# Mutating an antibody Fv against a Caulobacter DUF2188 domain-containing protein

Target sequence: MPAASRNDVSRTVSTFPAVSLLRIEPLNGGWVLFCDRNALAQIFRSGAEAERQARRQARVLASCGFVPRLAVVDRAGNLTRVRL

Starting Fv, numbered sequentially along each chain: VH: QVQLVQSGSELKKPGASVKVSCKASGYTFTGYIINWVRQAPGQGLEWMGWINTGTGKSTYAQGFTGRFVFSLDTSVSTAYLQISSLKAEDTAVYYCARFIDDEYGWGSALYGMGVWGQGTTVTVSS VL: DIQMTQSPSTLSASVGDRVTITCRASQSIYDLLAWYQQKPGKAPKLLIYKASNLQSGVPSRFSGSGSGTEFTLTISSLQPDDFATYYCQQLVQNPLTFGQGTKLEIK

This is the structural model for those sequences.
């Protein structure tokens, strides 16, 4: 989290940084990346591109003080949490 | 139990303003985008835009970038639609709607609007 | 903007009939399409999401198929409760456009 230049560093009641969730799911012919901080879904032709973008967004979220968490759903429907 | 309840019908004259409320219950309000949808009498559904309840940021469809303002009061889990300088053509039913849950417990799935308010009829006439 | 075109605009059918409503997108929307049912004076109700997934509580006589630019909603055996207007919606990019609607009437 940027230091808001001041003491107003979080809206949580705890001392821990807020979590930000990222999820990649398959589409017919593509992949979608959801982020709880981003209203708009991003669509990619390959899962590798989606994962690359997810990791890029995760780095940005971390620099802003969030704890990013990523999950990927494969084409068989299995959800796996992905180490960042 | 997940529910969106809108304010009651409004009868207004041209030039007035109206503010429609959409109160959420049964879920964490700031985790789900609120969409606004218009339906003029006898017409189809028209997406007006949405407000991100976590950030307060609004996105408007092109025809709604002027007199239409989305806002929030997160302390009472309520979204608002304000229409200023009302015109007869603003006569419509206005709905708020929320996307469905994902099946993994991670939050909203932007695959469809699964929860709708009952609608607020705004009638603008001389 | 992505235009969504439904056909037919109005459909008359009898109880027990199989009915099919189509929705065409002006560009690929993958399988990011939802179907809604709306009865007069009521809010829309989500039937199908992601082209083919049946929303909880929706009767199994409803089904959806398609991907890319062409999609169908099928009611396998029409019931009296199915009189309504049906809308498709794309969820790929803003504005999240709806089709113009298909009114299903009983003969």
């Amino acid at each position: 989290m940027p230091a808001a230049s001041r003491n107003d560093v979080s809206r949580t009641v705890s001392t821990f940084p807020a979590v930000s969730l990222l999820r990649i799911e398959p589409l017919n012919g593509g992949w979608v990346l959801f982020c709880d901080r981003n209203a708009l879904a991003q669509i990619f032709r390959s899962g590798a591109e989606a994962e690359r973008q997810a990791r890029r967004q995760a780095r940005v979220l971390a620099s802003c003080g969030f704890v990013p968490r990523l999950a990927v759903v494969d084409r068989a429907g299995n959800l796996t949490r992905v180490r960042l | 139990q997940v529910q969106l309840v809108q304010s009651g019908s409004e009868l207004k004259k041209p030039g007035a303003s109206v503010k429609v409320s959409c109160k959420a219950s049964g879920y964490t309000f700031t985790g789900y985008i609120i969409n606004w949808v218009r339906q003029a009498p006898g017409q189809g559904l028209e997406w007006m835009g949405w407000i991100n309840t976590g950030t307060g940021k609004s996105t408007y469809a092109q025809g709604f970038t002027g007199r239409f303002v989305f806002s929030l009061d997160t302390s009472v889990s309520t979204a608002y639609l304000q229409i200023s300088s009302l015109k007869a053509e603003d006569t419509a039913v206005y709905y708020c709607a929320r996307f469905i849950d994902d099946e993994y417990g991670w939050g909203s799935a932007l695959y469809g609007m699964g929860v709708w308010g009952q609608g607020t009829t705004v009638t603008v006439s001389s | 903007d992505i235009q969504m075109t439904q056909s037919p605009s109005t459909l008359s059918a009898s109880v027990g009939d199989r009915v099919t409503i189509t929705c065409r997108a002006s560009q690929s929307i993958y399988d990011l399409l939802a179907w809604y049912q709306q009865k007069p004076g009521k809010a829309p109700k989500l039937l199908i999401y992601k082209a083919s997934n049946l929303q909880s509580g929706v009767p199994s006589r409803f089904s959806g198929s398609g991907s890319g630019t062409e999609f169908t909603l099928t009611i396998s055996s029409l019931q009296p409760d199915d009189f309504a207007t049906y809308y498709c919606q794309q969820l790929v990019q803003n504005p999240l456009t709806f089709g113009q609607g298909t009114k299903l009437e009983i003969k």

All structures and outcomes described here were computed, not measured.

## Mutant 1

Heavy-chain p.Asp102Ser, in CDR-H3, scored above the starting design and was kept. A salt bridge to target Arg23 became a hydrogen bond, and heavy-chain Tyr104 gained contact with target Glu25. Removing a negative charge near that glutamate may have outweighed the lost ion pair.

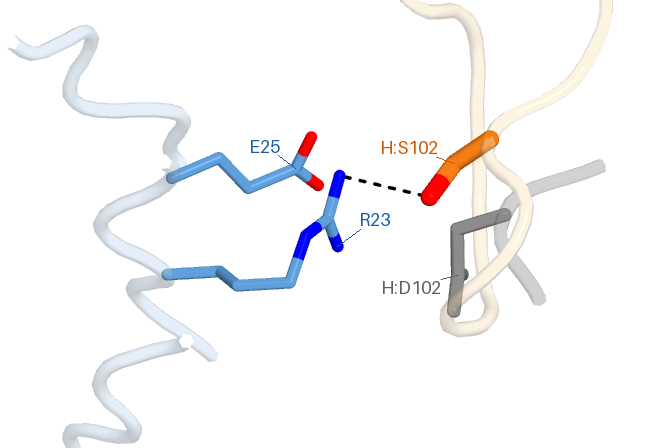
Heavy-chain p.Asp102Ser beside target Arg23 and Glu25, with the old side chain gray, the new one orange and target residues blue. In every panel, a dashed line is a polar contact in that particular model; only those that persist from model to model count as bonds in the text.

## Mutant 2

Heavy-chain p.Gly31Ser (CDR-H1) and p.Ala109Ser (CDR-H3) ranked about level with the best design so far and were not kept. Neither residue at position 31 engaged the target steadily. Ala109 had brushed target Phe34, and serine only grazed it and Arg23.

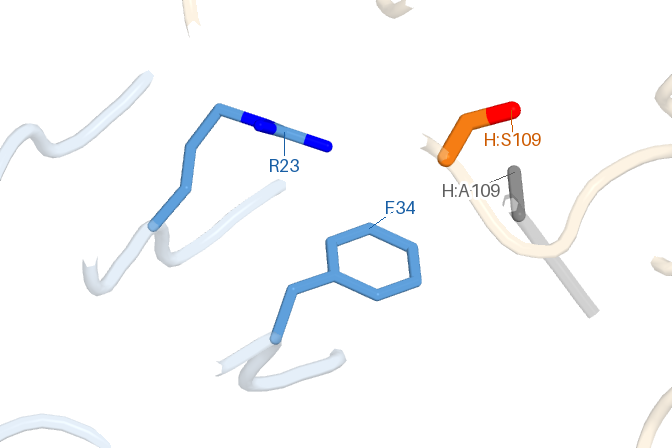
Heavy-chain p.Ala109Ser with target Arg23 and Phe34.

## Mutant 3

Heavy-chain p.Ile33Pro (CDR-H1) and p.Ser102Phe were computed to be strongly unfavorable and were dropped. Proline lost isoleucine's contact with target Ala39. Phenylalanine gave up the hydrogen bond to target Arg23 and lay against Arg23, Glu25 and Leu79, while heavy-chain Tyr104 left Glu25. Either proline's backbone constraint or the ring's bulk could have been responsible.

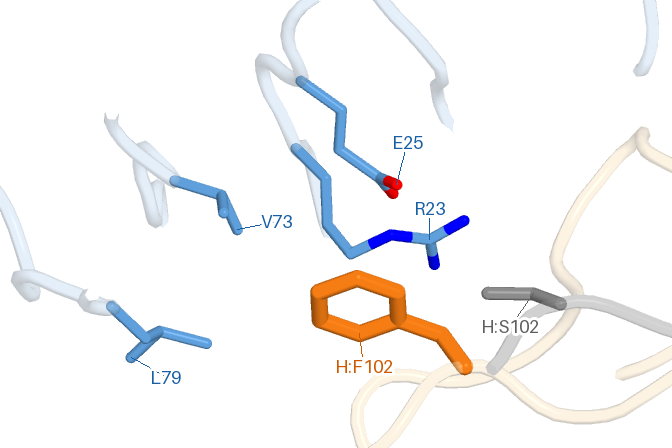
Heavy-chain p.Ser102Phe with target Arg23, Glu25, Val73 and Leu79.

## Mutant 4

With heavy-chain p.Tyr104Trp and p.Tyr111Lys, both in CDR-H3, the mutant scored far below the best design so far and was discarded. Tyr104 had touched target Glu25 and Val73, while Tyr111 had hydrogen-bonded to Glu25 and rested on Val32 and Phe34. The mutant could not be placed reliably, leaving its contacts unknown.

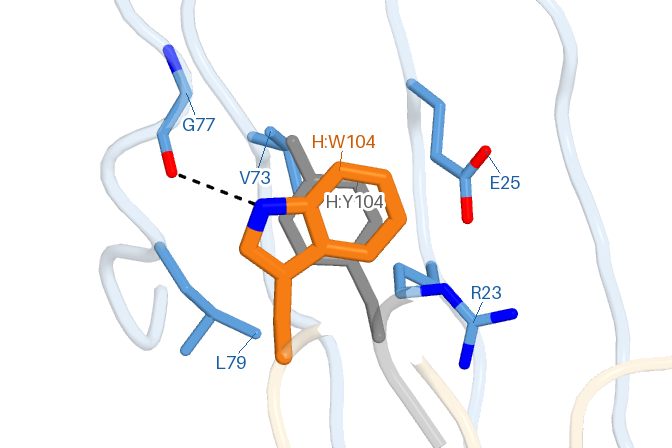
Heavy-chain p.Tyr104Trp with target Arg23, Glu25, Val73, Gly77 and Leu79.

## Mutant 5

Heavy-chain p.Gly54Leu (CDR-H2) and light-chain p.Asp31Glu (CDR-L1) were together expected to help, and both were carried forward. Leucine reached target Arg37 and Phe66, where glycine had made no lasting contact. Glutamate preserved aspartate's contacts with target Leu27 and Asn28, including the hydrogen bond to the Asn28 backbone. The added contact surface may have contributed, although the pose also shifted.

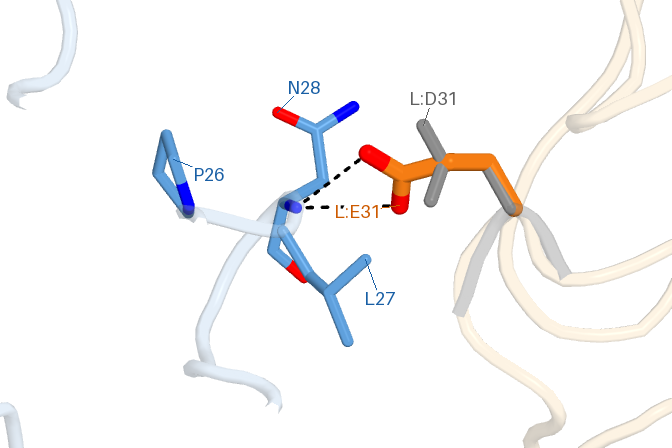
Light-chain p.Asp31Glu with target Pro26, Leu27 and Asn28, the old binder overlaid on the new pose.

## Mutant 6

Heavy-chain p.Tyr104Gln and p.Trp106Leu (CDR-H3) ranked worse than the best design so far and were dropped. Tyrosine had covered target Arg23, Glu25, Val73 and Leu79, a patch that glutamine only skimmed. Tryptophan had spanned target Leu21, Arg69, Leu70, Ala71 and Arg81, whereas leucine met only Arg23. These strands probably favor broad aromatic side chains.

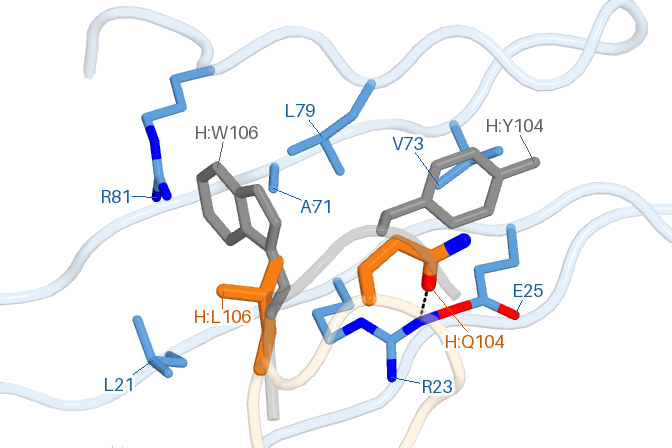
Heavy-chain p.Tyr104Gln and p.Trp106Leu with target Leu21, Arg23, Glu25, Ala71, Val73, Leu79 and Arg81.

## Mutant 7

Heavy-chain p.Ala109Ser and p.Tyr111Gln were computed to be favorable, giving a new best design so far. Ser109 formed a backbone hydrogen bond to target Arg23, which alanine had only grazed. Gln111 stayed against target Phe34 but lost tyrosine's bond to Glu25. As the pose shifted, heavy-chain Trp106 gained a hydrogen bond to the target Leu22 backbone, and heavy-chain Ser102 lost its bond to Arg23. Ser109 had brought no evident gain in mutant 2, so its value may depend on context.

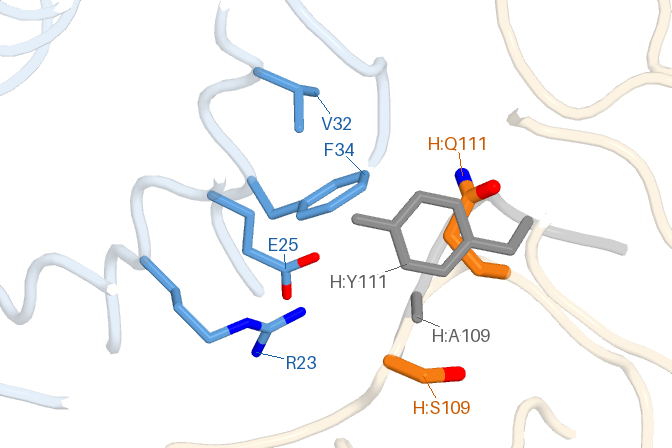
Heavy-chain p.Ala109Ser and p.Tyr111Gln with target Arg23, Glu25, Val32 and Phe34.

## Mutant 8

Heavy-chain p.Trp50Tyr and p.Leu54Asp, both in CDR-H2, scored above the best design so far and were retained. Tryptophan had leaned on target Ala39 and Leu40; tyrosine hydrogen-bonded to Asn38 and the Ala39 backbone. Aspartate traded leucine's contacts with target Ala18 and Phe66 for a salt bridge to Arg37, which heavy-chain Ile33 and Asn52 now also flanked. Polar partners seemed to suit this target loop, though neither mutation was tested alone.

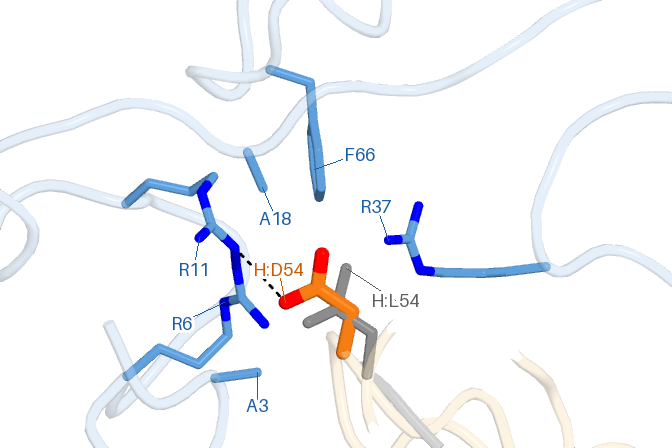
Heavy-chain p.Leu54Asp with target Ala3, Arg6, Arg11, Ala18, Arg37 and Phe66.

## Mutant 9

Heavy-chain p.Trp106Tyr was expected to hurt greatly and was not kept. Tyrosine retained much of tryptophan's footprint and added a hydrogen bond to the target Leu70 backbone. However, it lost the bond to the Leu22 backbone and the close fit against Arg23 and Arg81. This single mutation suggested that the site needed the indole's size and shape as well as its aromaticity.

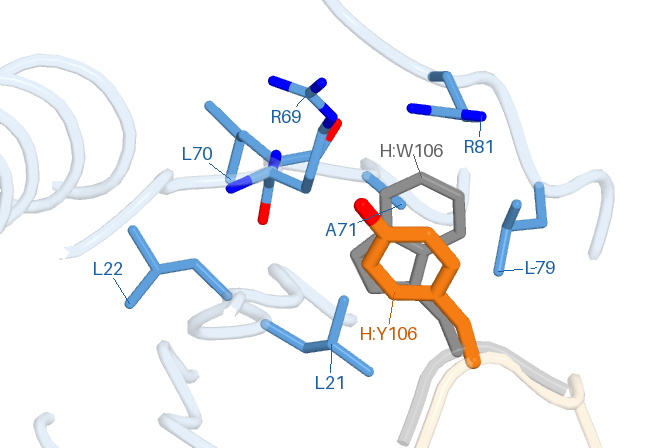
Heavy-chain p.Trp106Tyr with target Leu21, Leu22, Arg69, Leu70, Ala71, Leu79 and Arg81.

## Mutant 10

Heavy-chain p.Gly107Val and p.Ser108Lys, in CDR-H3, ranked far worse and were discarded. Valine pressed against target Arg23 and Phe34, where glycine had lightly touched Leu21 and Arg23. Lysine lost serine's backbone hydrogen bond to Arg23 and only brushed Phe34 and Asp36. The pose moved, breaking hydrogen bonds to target Arg37 and Asn38, perhaps because the loop had little room for larger residues.

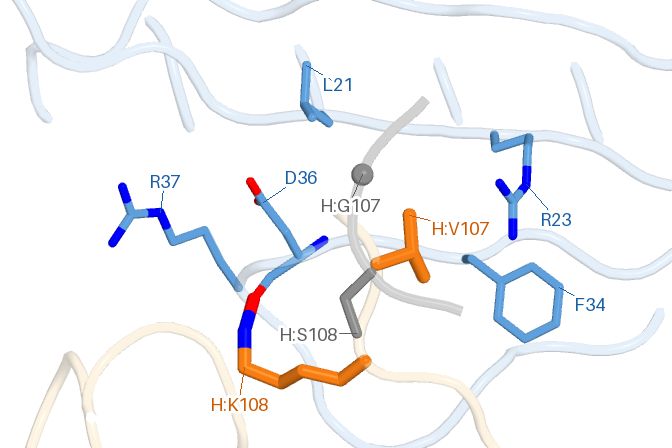
Heavy-chain p.Gly107Val and p.Ser108Lys with target Leu21, Arg23, Phe34, Asp36 and Arg37.

## Mutant 11

Pairing heavy-chain p.Gln111Phe with light-chain p.Val92Ile (CDR-L3) gave a mutant that scored far below the best design so far and was set aside. Phenylalanine still met target Phe34 and isoleucine still met Ile43, but valine's main-chain hydrogen bond with target Ala41 disappeared. Bonds to Arg37 and Asn38 also broke as the pose shifted, so the added bulk may have unseated the binder.

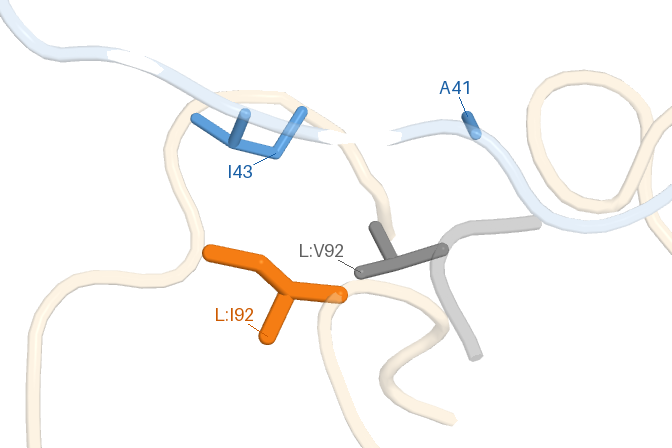
Light-chain p.Val92Ile with target Ala41 and Ile43.

## Mutant 12

Heavy-chain p.Ser102Thr and p.Leu110Arg (CDR-H3) were computed to be highly unfavorable and were dropped. Threonine sat closer to target Arg23 than serine had. Arginine abandoned leucine's contacts with target Phe34 and Asn38 for Ala39 and Ala41, bonding to the Ala39 backbone, while heavy-chain Tyr50 lost Asn38. Losing nonpolar cover on Phe34 was one plausible cost.

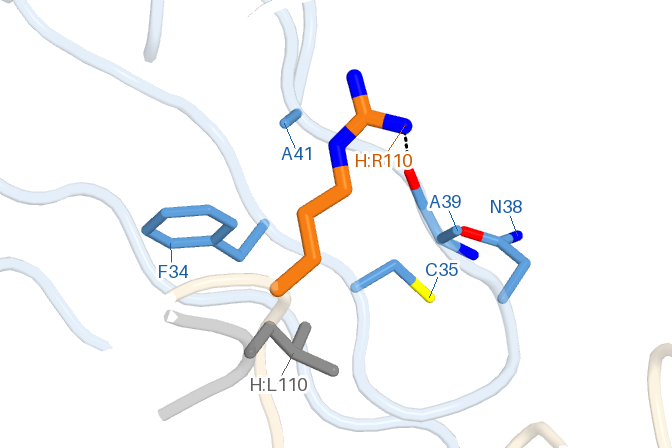
Heavy-chain p.Leu110Arg with target Phe34, Cys35, Asn38, Ala39 and Ala41.

## Mutant 13

Heavy-chain p.Gly107Asp ranked far worse than the best design so far and was not kept. Glycine had only skimmed target Leu21 and Arg23, yet with aspartate no dependable pose emerged, so contacts could not explain the result. Together with mutant 10, this suggested a need for glycine's small size or backbone freedom.

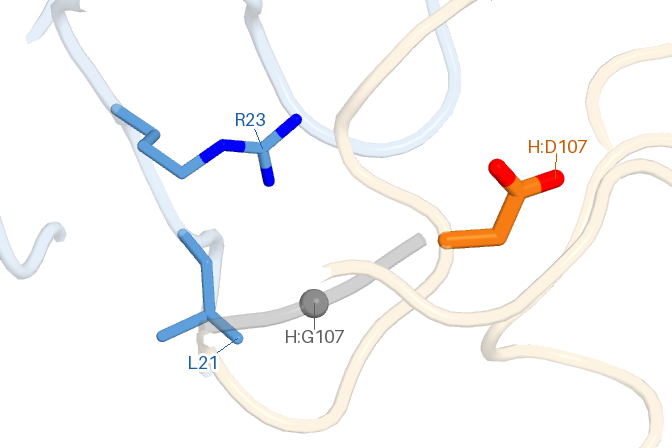
Heavy-chain p.Gly107Asp with target Leu21 and Arg23, the mutant overlaid on the earlier design's pose.

## Mutant 14

Light-chain p.Lys50Ala (CDR-L2) and p.Val92Tyr were expected to hurt severely and were discarded. Lysine had formed a salt bridge with target Glu25, and valine had engaged Ala41 and Ile43. The mutant's placement was uncertain, so the lost charge and crowding by tyrosine both remained possible causes.

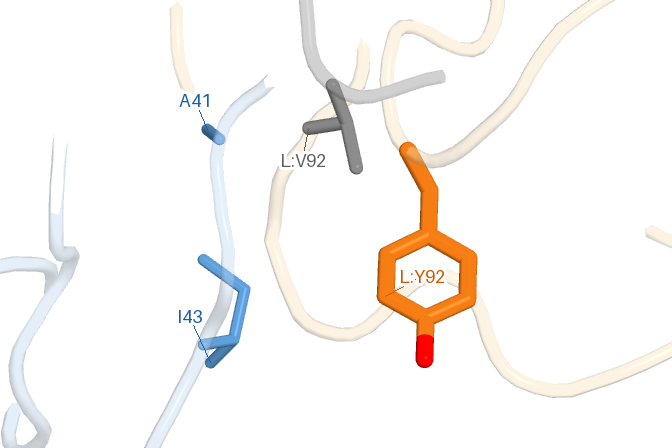
Light-chain p.Val92Tyr with target Ala41 and Ile43.

## Mutant 15

Heavy-chain p.Asp54Arg and p.Ser109Ala scored far below the best design so far and were dropped. Arginine exchanged the salt bridge to target Arg37 for one to Asp36 and touched Phe66, while alanine lost serine's backbone bond to Arg23. The pose shifted, and hydrogen bonds to Arg37 and Asn38 vanished. The new ion pair apparently could not offset these losses.

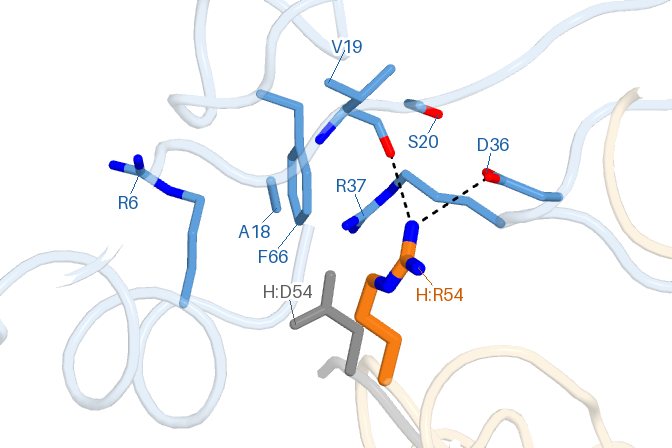
Heavy-chain p.Asp54Arg with target Arg6, Ala18, Val19, Ser20, Asp36, Arg37 and Phe66.

## What the predictions favored

Mutant 8 was the best overall, ranking far better than the start, with a confidently predicted interface. It carried heavy-chain p.Trp50Tyr, p.Gly54Asp, p.Asp102Ser, p.Ala109Ser and p.Tyr111Gln, plus light-chain p.Asp31Glu.

Final design: VH: QVQLVQSGSELKKPGASVKVSCKASGYTFTGYIINWVRQAPGQGLEWMGYINTDTGKSTYAQGFTGRFVFSLDTSVSTAYLQISSLKAEDTAVYYCARFIDSEYGWGSSLQGMGVWGQGTTVTVSS VL: DIQMTQSPSTLSASVGDRVTITCRASQSIYELLAWYQQKPGKAPKLLIYKASNLQSGVPSRFSGSGSGTEFTLTISSLQPDDFATYYCQQLVQNPLTFGQGTKLEIK

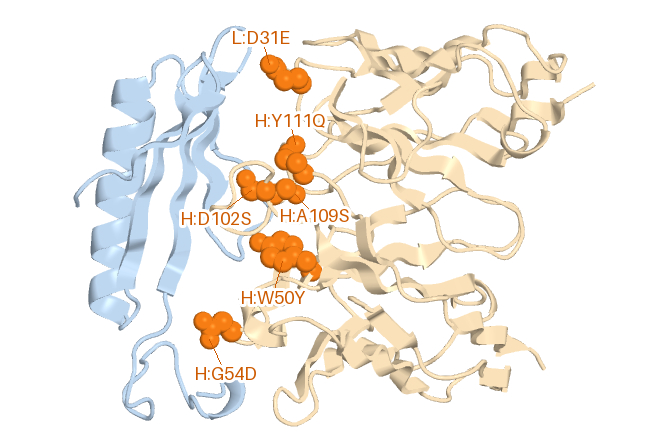
The final complex, with the target pale blue, the binder pale orange and side chains differing from the start as orange spheres.

Against the target's strands, the predictions favored aromatic cover: heavy-chain Trp106 over Leu21, Arg69 and Ala71, and Tyr104 over Val73 and Leu79. They favored small residues at heavy-chain positions 102 and 107 to 109, with the backbone of Ser108 and Ser109 bonding to target Arg23. Heavy-chain Leu110 and Gln111 covered target Phe34.

The target loop from Arg37 to Ala39 appeared to suit an acidic residue at heavy-chain position 54 and a hydrogen-bonding tyrosine at 50. Light-chain Lys50 paired with target Glu25, and compact, nonpolar light-chain Val92 met Ala41 and Ile43.

The clearest changes to avoid were shrinking heavy-chain Trp106 and replacing Gly107. Positive charge at heavy-chain positions 54, 108, 110 or 111, and extra bulk at light-chain position 92, also fared badly in the predictions, though only in paired mutations.